# Replacements in a nanobody against a sigma-70 region 4 protein

The target is the RNA polymerase sigma-70 region 4 domain-containing protein from Streptomyces carminius.

Target sequence: MPAAYAAFCAPRRDVYTRYVAVRLGCRQLGEELAQAALGDLAMVWSEALQSASPAALAWNLLRSRIAARSSCSRGKGLHRVLPADQADALTLRYRVGVPLGQAADLLGISDREMAALVRTALRGLTDPACIS

Starting nanobody, numbered sequentially along the chain: QVQLQESGGGLVQAGGSLRLSCAASGSNFIINTAGWYRQAPGKEREFVAAIARDDITLYADSVKGRFTISRDNAKNTVYLQMNSLKPEDTAVYYCAVRDRSPSGKGYWGQGTQVTVSS

This is the structural model for those sequences.
Amino acid sequence: MPAAYAAFCAPRRDVYTRYVAVRLGCRQLGEELAQAALGDLAMVWSEALQSASPAALAWNLLRSRIAARSSCSRGKGLHRVLPADQADALTLRYRVGVPLGQAADLLGISDREMAALVRTALRGLTDPACIS
Amino acid sequence: QVQLQESGGGLVQAGGSLRLSCAASGSNFIINTAGWYRQAPGKEREFVAAIARDDITLYADSVKGRFTISRDNAKNTVYLQMNSLKPEDTAVYYCAVRDRSPSGKGYWGQGTQVTVSS
């Protein structure tokens, strides 16, 4: 495998695993789906490098693997009540517990975009002021 | 029509504990998601903790490990157990709740003062 692909995957394997484990309530499924998503990325690595954001593409591959495994859907609380991007932001920041910059890198967005996404997600979840 | 009754605030020494309660009442109101926010004098209101469907909990970094949010669906009540309190926890604490309805209507409590002395 190309060295660039290995360097891209190394910092992501653990945090992808933790994200899925938290989201689906199942550590073994977290390991399985993270490995599967990064394997999917290997098959399209050249396309990922030509994309606007390889990180965002990789994250979408992870989302696709999770969607395909609906049998563990009982752990979907945030994703039932928030748009997917917002639910992902809160999950990474507050359930997995990664710093804002790392969460932004994982989603393939800027730190400022991530901060706004978190603020919007919290308002959508608990803040009564914006329900129109 | 929906009324929130917050209680449990007060004055406590550093290292002490308080338990905040937020009881929701009103016809057909059932808490779906709830959270606690706080505001210190001269500062913006900040997120403290939230509890969502399937009892998924979220905590601000500054309170994780010290505060626990929970709920009792039979009493339609949300709690915030605050342990190892610090002077920087001093603020007015606001409960925020959303119902289970399709519109997802939300409500703020009136706030309860928490003061932590050194």

Every structure and outcome here reflects how a prediction model sees the interface, and none was measured in a lab.

## Candidate 1: I56N, L58I, R98S and G106P

Together these replacements give a much poorer predicted binder than the starting design, which remains the parent. In the parent's CDR2, Ile56 lies against target Arg95 and Leu58 against target Leu90 and Tyr94. In CDR3, Arg98 hydrogen-bonds to the target backbone at Arg123, Gly124 and Asp127, while Gly106 grazes target Pro128 and Ile131. The candidate cannot be placed reliably, and no single replacement can be blamed.

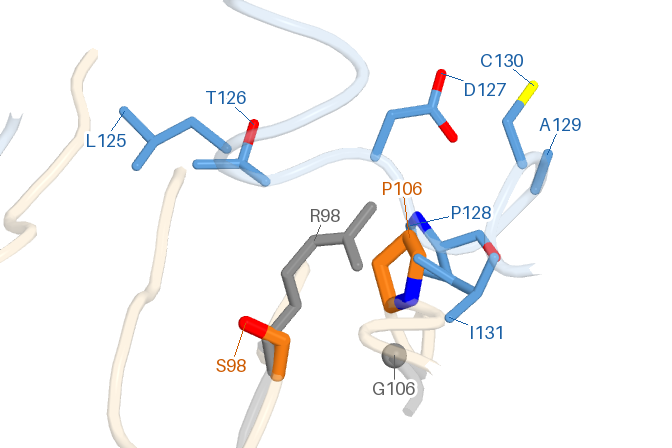
R98S and G106P laid onto the parent's pose near target residues Leu125 to Ile131, with old side chains gray, new ones orange and the target blue. Here and below, any dashes link polar atoms that lie close in one sampled model; the text goes by what most predictions agree on, which may be fewer bonds.

## Candidate 2: A96Y

A96Y, at the base of CDR3, also makes a far poorer predicted binder. The small Ala96 sits against target Pro128, and with tyrosine the model finds no convincing arrangement. There is probably too little room for a ring.

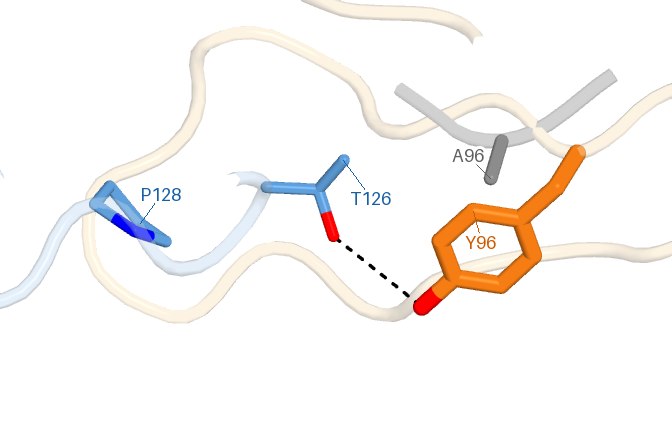
A96Y with target Thr126 and Pro128.

## Candidate 3: R98Y and Y107S

With R98Y and Y107S in CDR3, the nanobody is a much poorer predicted binder. Its placement becomes uncertain. Tyr107 only brushes target Pro128, so losing Arg98's hydrogen bonds to the target backbone is the likelier cause, though this pair cannot establish that.

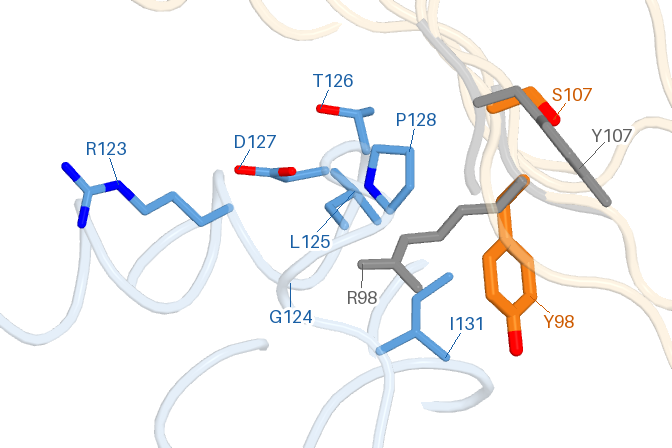
R98Y and Y107S with target Arg123 to Pro128 and Ile131.

## Candidate 4: T33R

T33R in CDR1 yields a better predicted binder and becomes the parent. Thr33 touches target Leu125 and hydrogen-bonds to its backbone. Arg33 keeps both interactions, reaches target Val81 and adds a bond to the backbone of target Gly124. Its long stem and donor-rich tip seem to suit this mix of nonpolar side chains and carbonyls, even though framework Tyr37 loses its close packing with target Thr126.

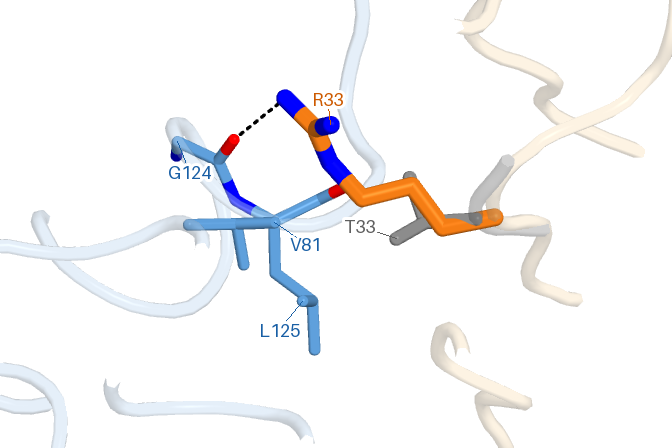
T33R with target Val81, Gly124 and Leu125.

## Candidate 5: R98Y

On its own, R98Y produces a far poorer predicted binder. The parent's Arg98 bonds to the backbone of target Arg123, Gly124 and Asp127 and leans on Thr126, whereas the tyrosine version has no dependable placement. A target helix ends here, and its carbonyls plausibly favor a flexible, positive donor over a rigid ring.

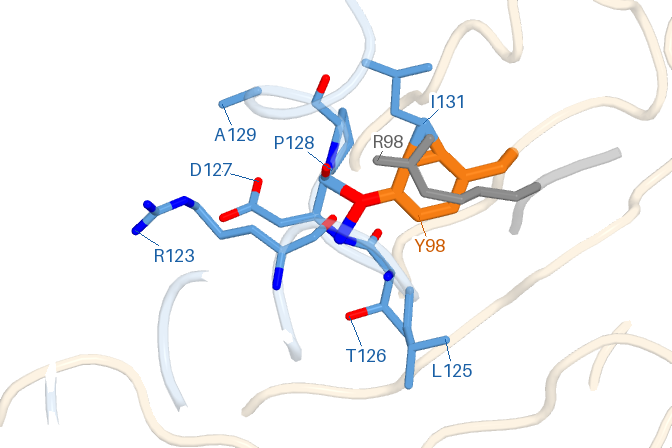
R98Y among target residues including Arg123, Thr126 and Asp127.

## Candidate 6: R53P

A better predicted binder results from R53P in CDR2, and it is carried forward. Arg53 holds a positive charge near target Arg80, while Pro53 rests against target Val81. Relief of repulsion and the new nonpolar contact may both contribute.

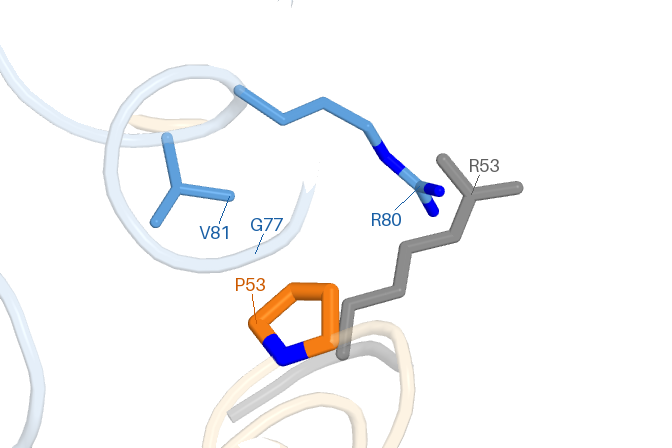
R53P with target Gly77, Arg80 and Val81.

## Candidate 7: K105S

K105S leaves predicted binding about the same and is not kept. Neither lysine nor serine at this CDR3 position makes a consistent contact with the target, which fits the result.

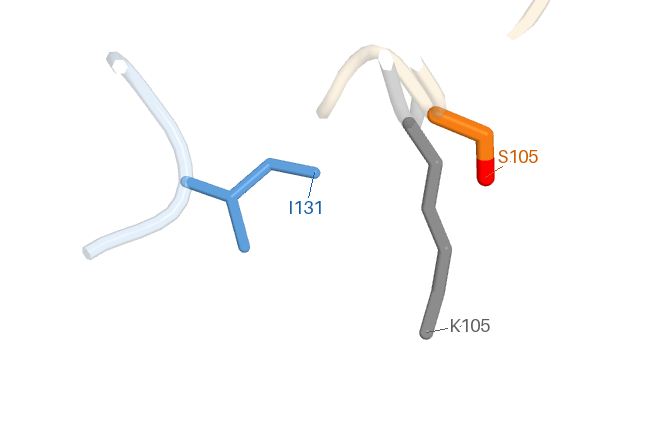
K105S with target Ile131.

## Candidate 8: A50D

The A50D candidate is a much poorer predicted binder. Ala50 in CDR2 lies just within reach of target Leu125 and Thr126, and with aspartate the model cannot settle on a complex. A likely cost is burying a negative charge without a partner.

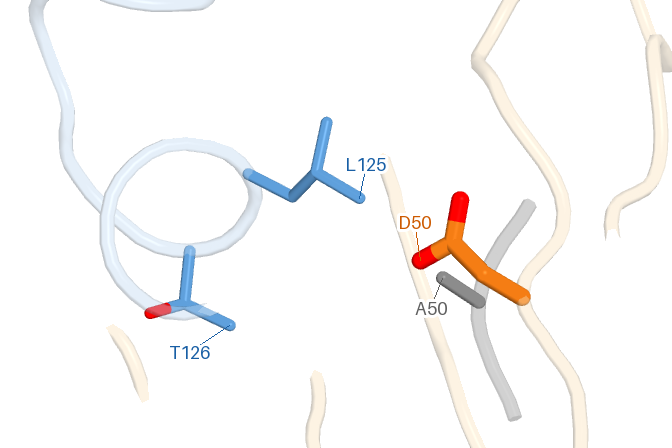
A50D with target Leu125 and Thr126.

## Candidate 9: R33S and D54G

Combining R33S in CDR1 with D54G in CDR2 gives a far poorer predicted binder. Ser33 retains the interactions with target Leu125 but loses those with Val81 and Gly124. Gly54 gives up aspartate's salt bridge to target Arg80 and its hydrogen bond to the backbone of target Gly77. Either replacement could be responsible, and a new contact between binder Ala52 and target Leu125 does not compensate.

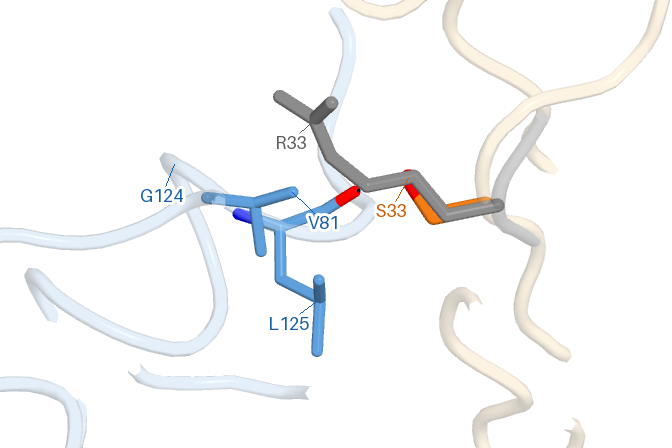
R33S with target Val81, Gly124 and Leu125.

## Candidate 10: R98K and Y107S

With R98K and Y107S, the nanobody is a better predicted binder, and both enter the parent. Lys98 drops the backbone bond to target Arg123, keeps those to Gly124 and Asp127, and lies along Asp127 and Pro128 as well as Thr126. Ser107, like tyrosine, only skims target Pro128. Lysine preserves the positive donor that Tyr98 lacks and may fit more snugly than arginine, but the credit belongs to the pair.

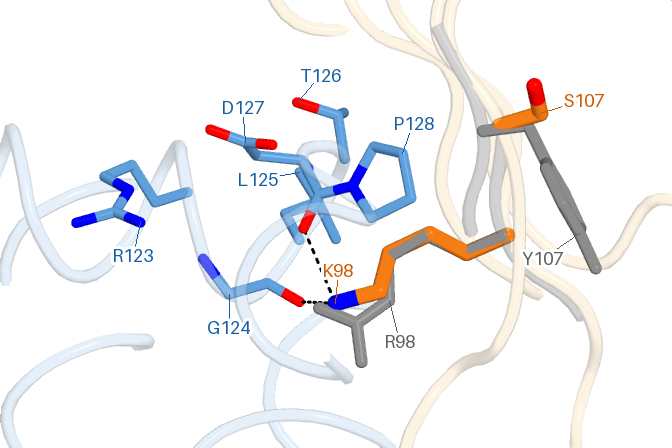
R98K and Y107S with target Arg123 to Pro128.

## Candidate 11: L58E and G104N

L58E with G104N makes a much poorer predicted binder. The parent's Leu58 nestles among target Leu78, Leu90 and Tyr94, while Gly104 in CDR3 hardly reaches target Pro128. The candidate has no trustworthy placement. Putting a carboxylate into that hydrophobic patch is the more plausible problem, although it is not tested alone.

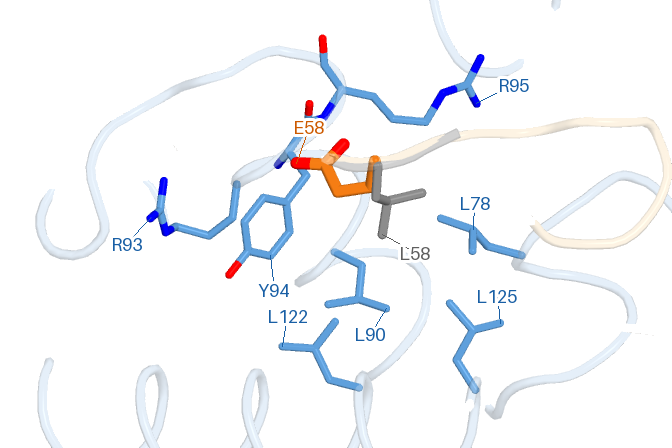
L58E laid onto the parent's pose, with target residues including Leu78, Leu90 and Tyr94.

## Candidate 12: G104S

G104S gives a comparable predicted binder, so the parent stands. Serine, like glycine, makes only glancing contact with target Pro128. Framework Trp108 loses a hydrogen bond to target Asp127 at no evident cost.

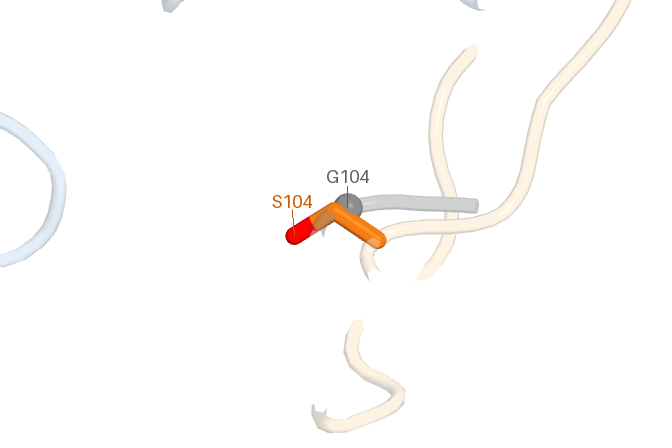
G104S, with no target residue near enough to draw.

## Candidate 13: D54F

D54F leads to a far poorer predicted binder. Phe54 touches target Lys76 and binder Ile56 gains contact with target Gly77, but aspartate's salt bridge to target Arg80 and bond to the Gly77 backbone disappear. Candidate 9 loses the same polar interactions, and here added packing appears unable to replace them.

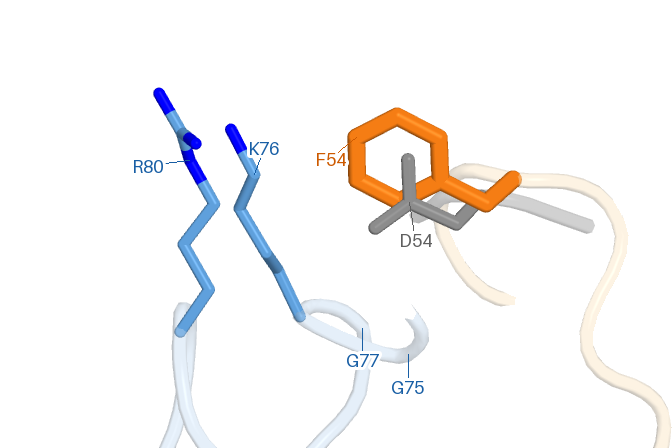
D54F with target Gly75, Lys76, Gly77 and Arg80.

## Candidate 14: P53W

The nanobody carrying P53W is a much poorer predicted binder. Trp53 lies against target Arg80 instead of Val81, and binder Arg33 loses its bond to the backbone of target Gly124. The bulky ring may disturb its neighbors, and since proline also beats arginine, this position seems to favor a compact residue.

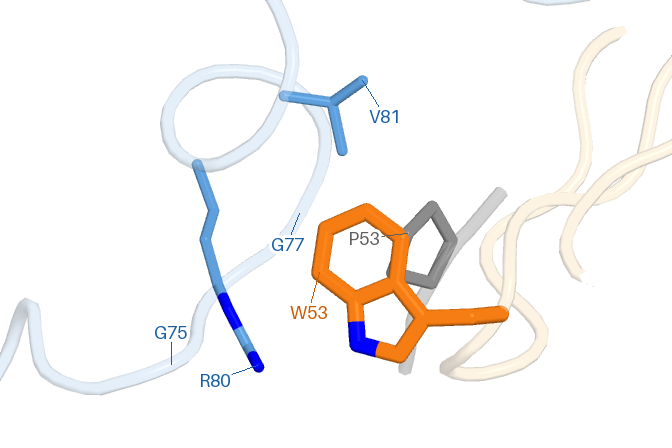
P53W with target Gly75, Gly77, Arg80 and Val81.

## Candidate 15: N32E and G104S

N32E plus G104S is about as good a predicted binder as the parent, which is retained. Asn32 in CDR1 just grazes target Val81, whereas Glu32 forms a salt bridge with target Arg80, and binder Pro53 gains contact with target Gly77. Meanwhile Ser104 has no lasting target contact, Lys98 loses its contact with target Pro128, and Trp108 its bond to target Asp127. The gains and losses may cancel.

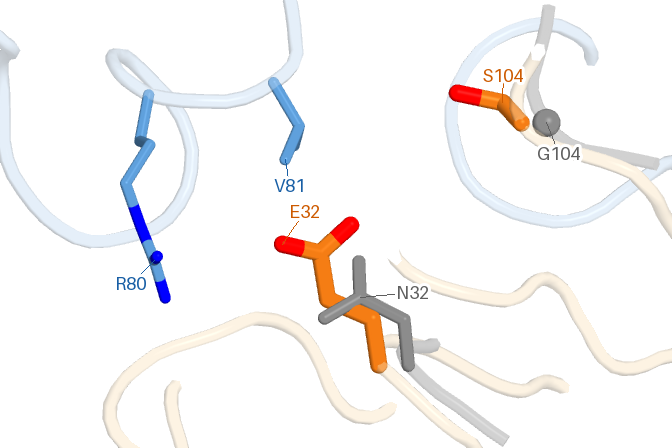
N32E and G104S with target Arg80 and Val81.

## Candidate 16: N32E, A34N, S101R and K105S

This set gives a better predicted binder, and all of it is kept. Glu32 again pairs with target Arg80. Asn34 in CDR1, like alanine, scarcely meets target Thr126, and CDR3 positions 101 and 105 have no stable target contact before or after.

Elsewhere, binder Arg33 gains a hydrogen bond to target Ser132, and Pro53 and Ile56 both meet target Gly77, while Leu58 loses target Leu78 and Leu90. Because N32E and K105S each appear in an earlier neutral candidate, the contacts do not reveal which replacement matters.

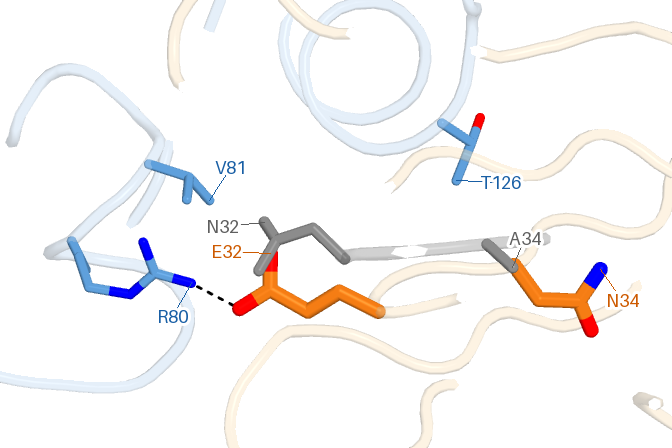
N32E and A34N with target Arg80, Val81 and Thr126.

## The resulting design

Candidate 16 is the best design overall and a far better predicted binder than the start. It carries N32E, T33R, A34N, R53P, R98K, S101R, K105S and Y107S.

Final sequence: QVQLQESGGGLVQAGGSLRLSCAASGSNFIIERNGWYRQAPGKEREFVAAIAPDDITLYADSVKGRFTISRDNAKNTVYLQMNSLKPEDTAVYYCAVKDRRPSGSGSWGQGTQVTVSS

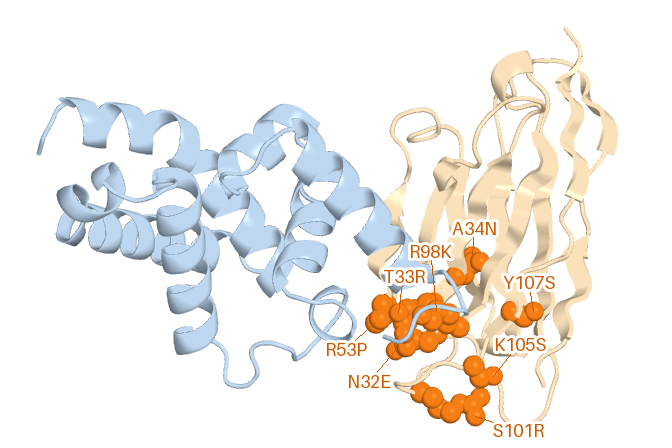
The whole final complex, with the target pale blue, the binder pale orange and side chains that differ from the start as orange spheres.

## What this target wants from a binder

The predictions favor long, positive hydrogen-bond donors at binder positions 33 and 98, facing the target backbone from Gly124 to Ser132. Arginine helps at 33 on its own, and lysine does well at 98 alongside Y107S.

Around target Arg80, the preferred charge is negative. The predictions favor Asp54, with a compact, neutral Pro53 against target Val81. In the final model, binder Glu32 supplies the salt bridge to Arg80, while Asp54 bonds to the backbone of target Gly77.

Nonpolar contacts complete the interface: binder Leu58 and Phe47 meet target Tyr94, and Ala96 and Trp108 meet target Pro128. Binder Tyr37 hydrogen-bonds to target Leu122 and Thr126, and Asp61 pairs with target Arg93, though none of the framework residues is varied here.

The predictions argue against aromatic rings at 53, 54, 96 and 98, arginine at 53 and aspartate at 50. Serine at 33 or 98, glycine at 54 and glutamate at 58 also look unfavorable, with less certainty because each comes with other replacements.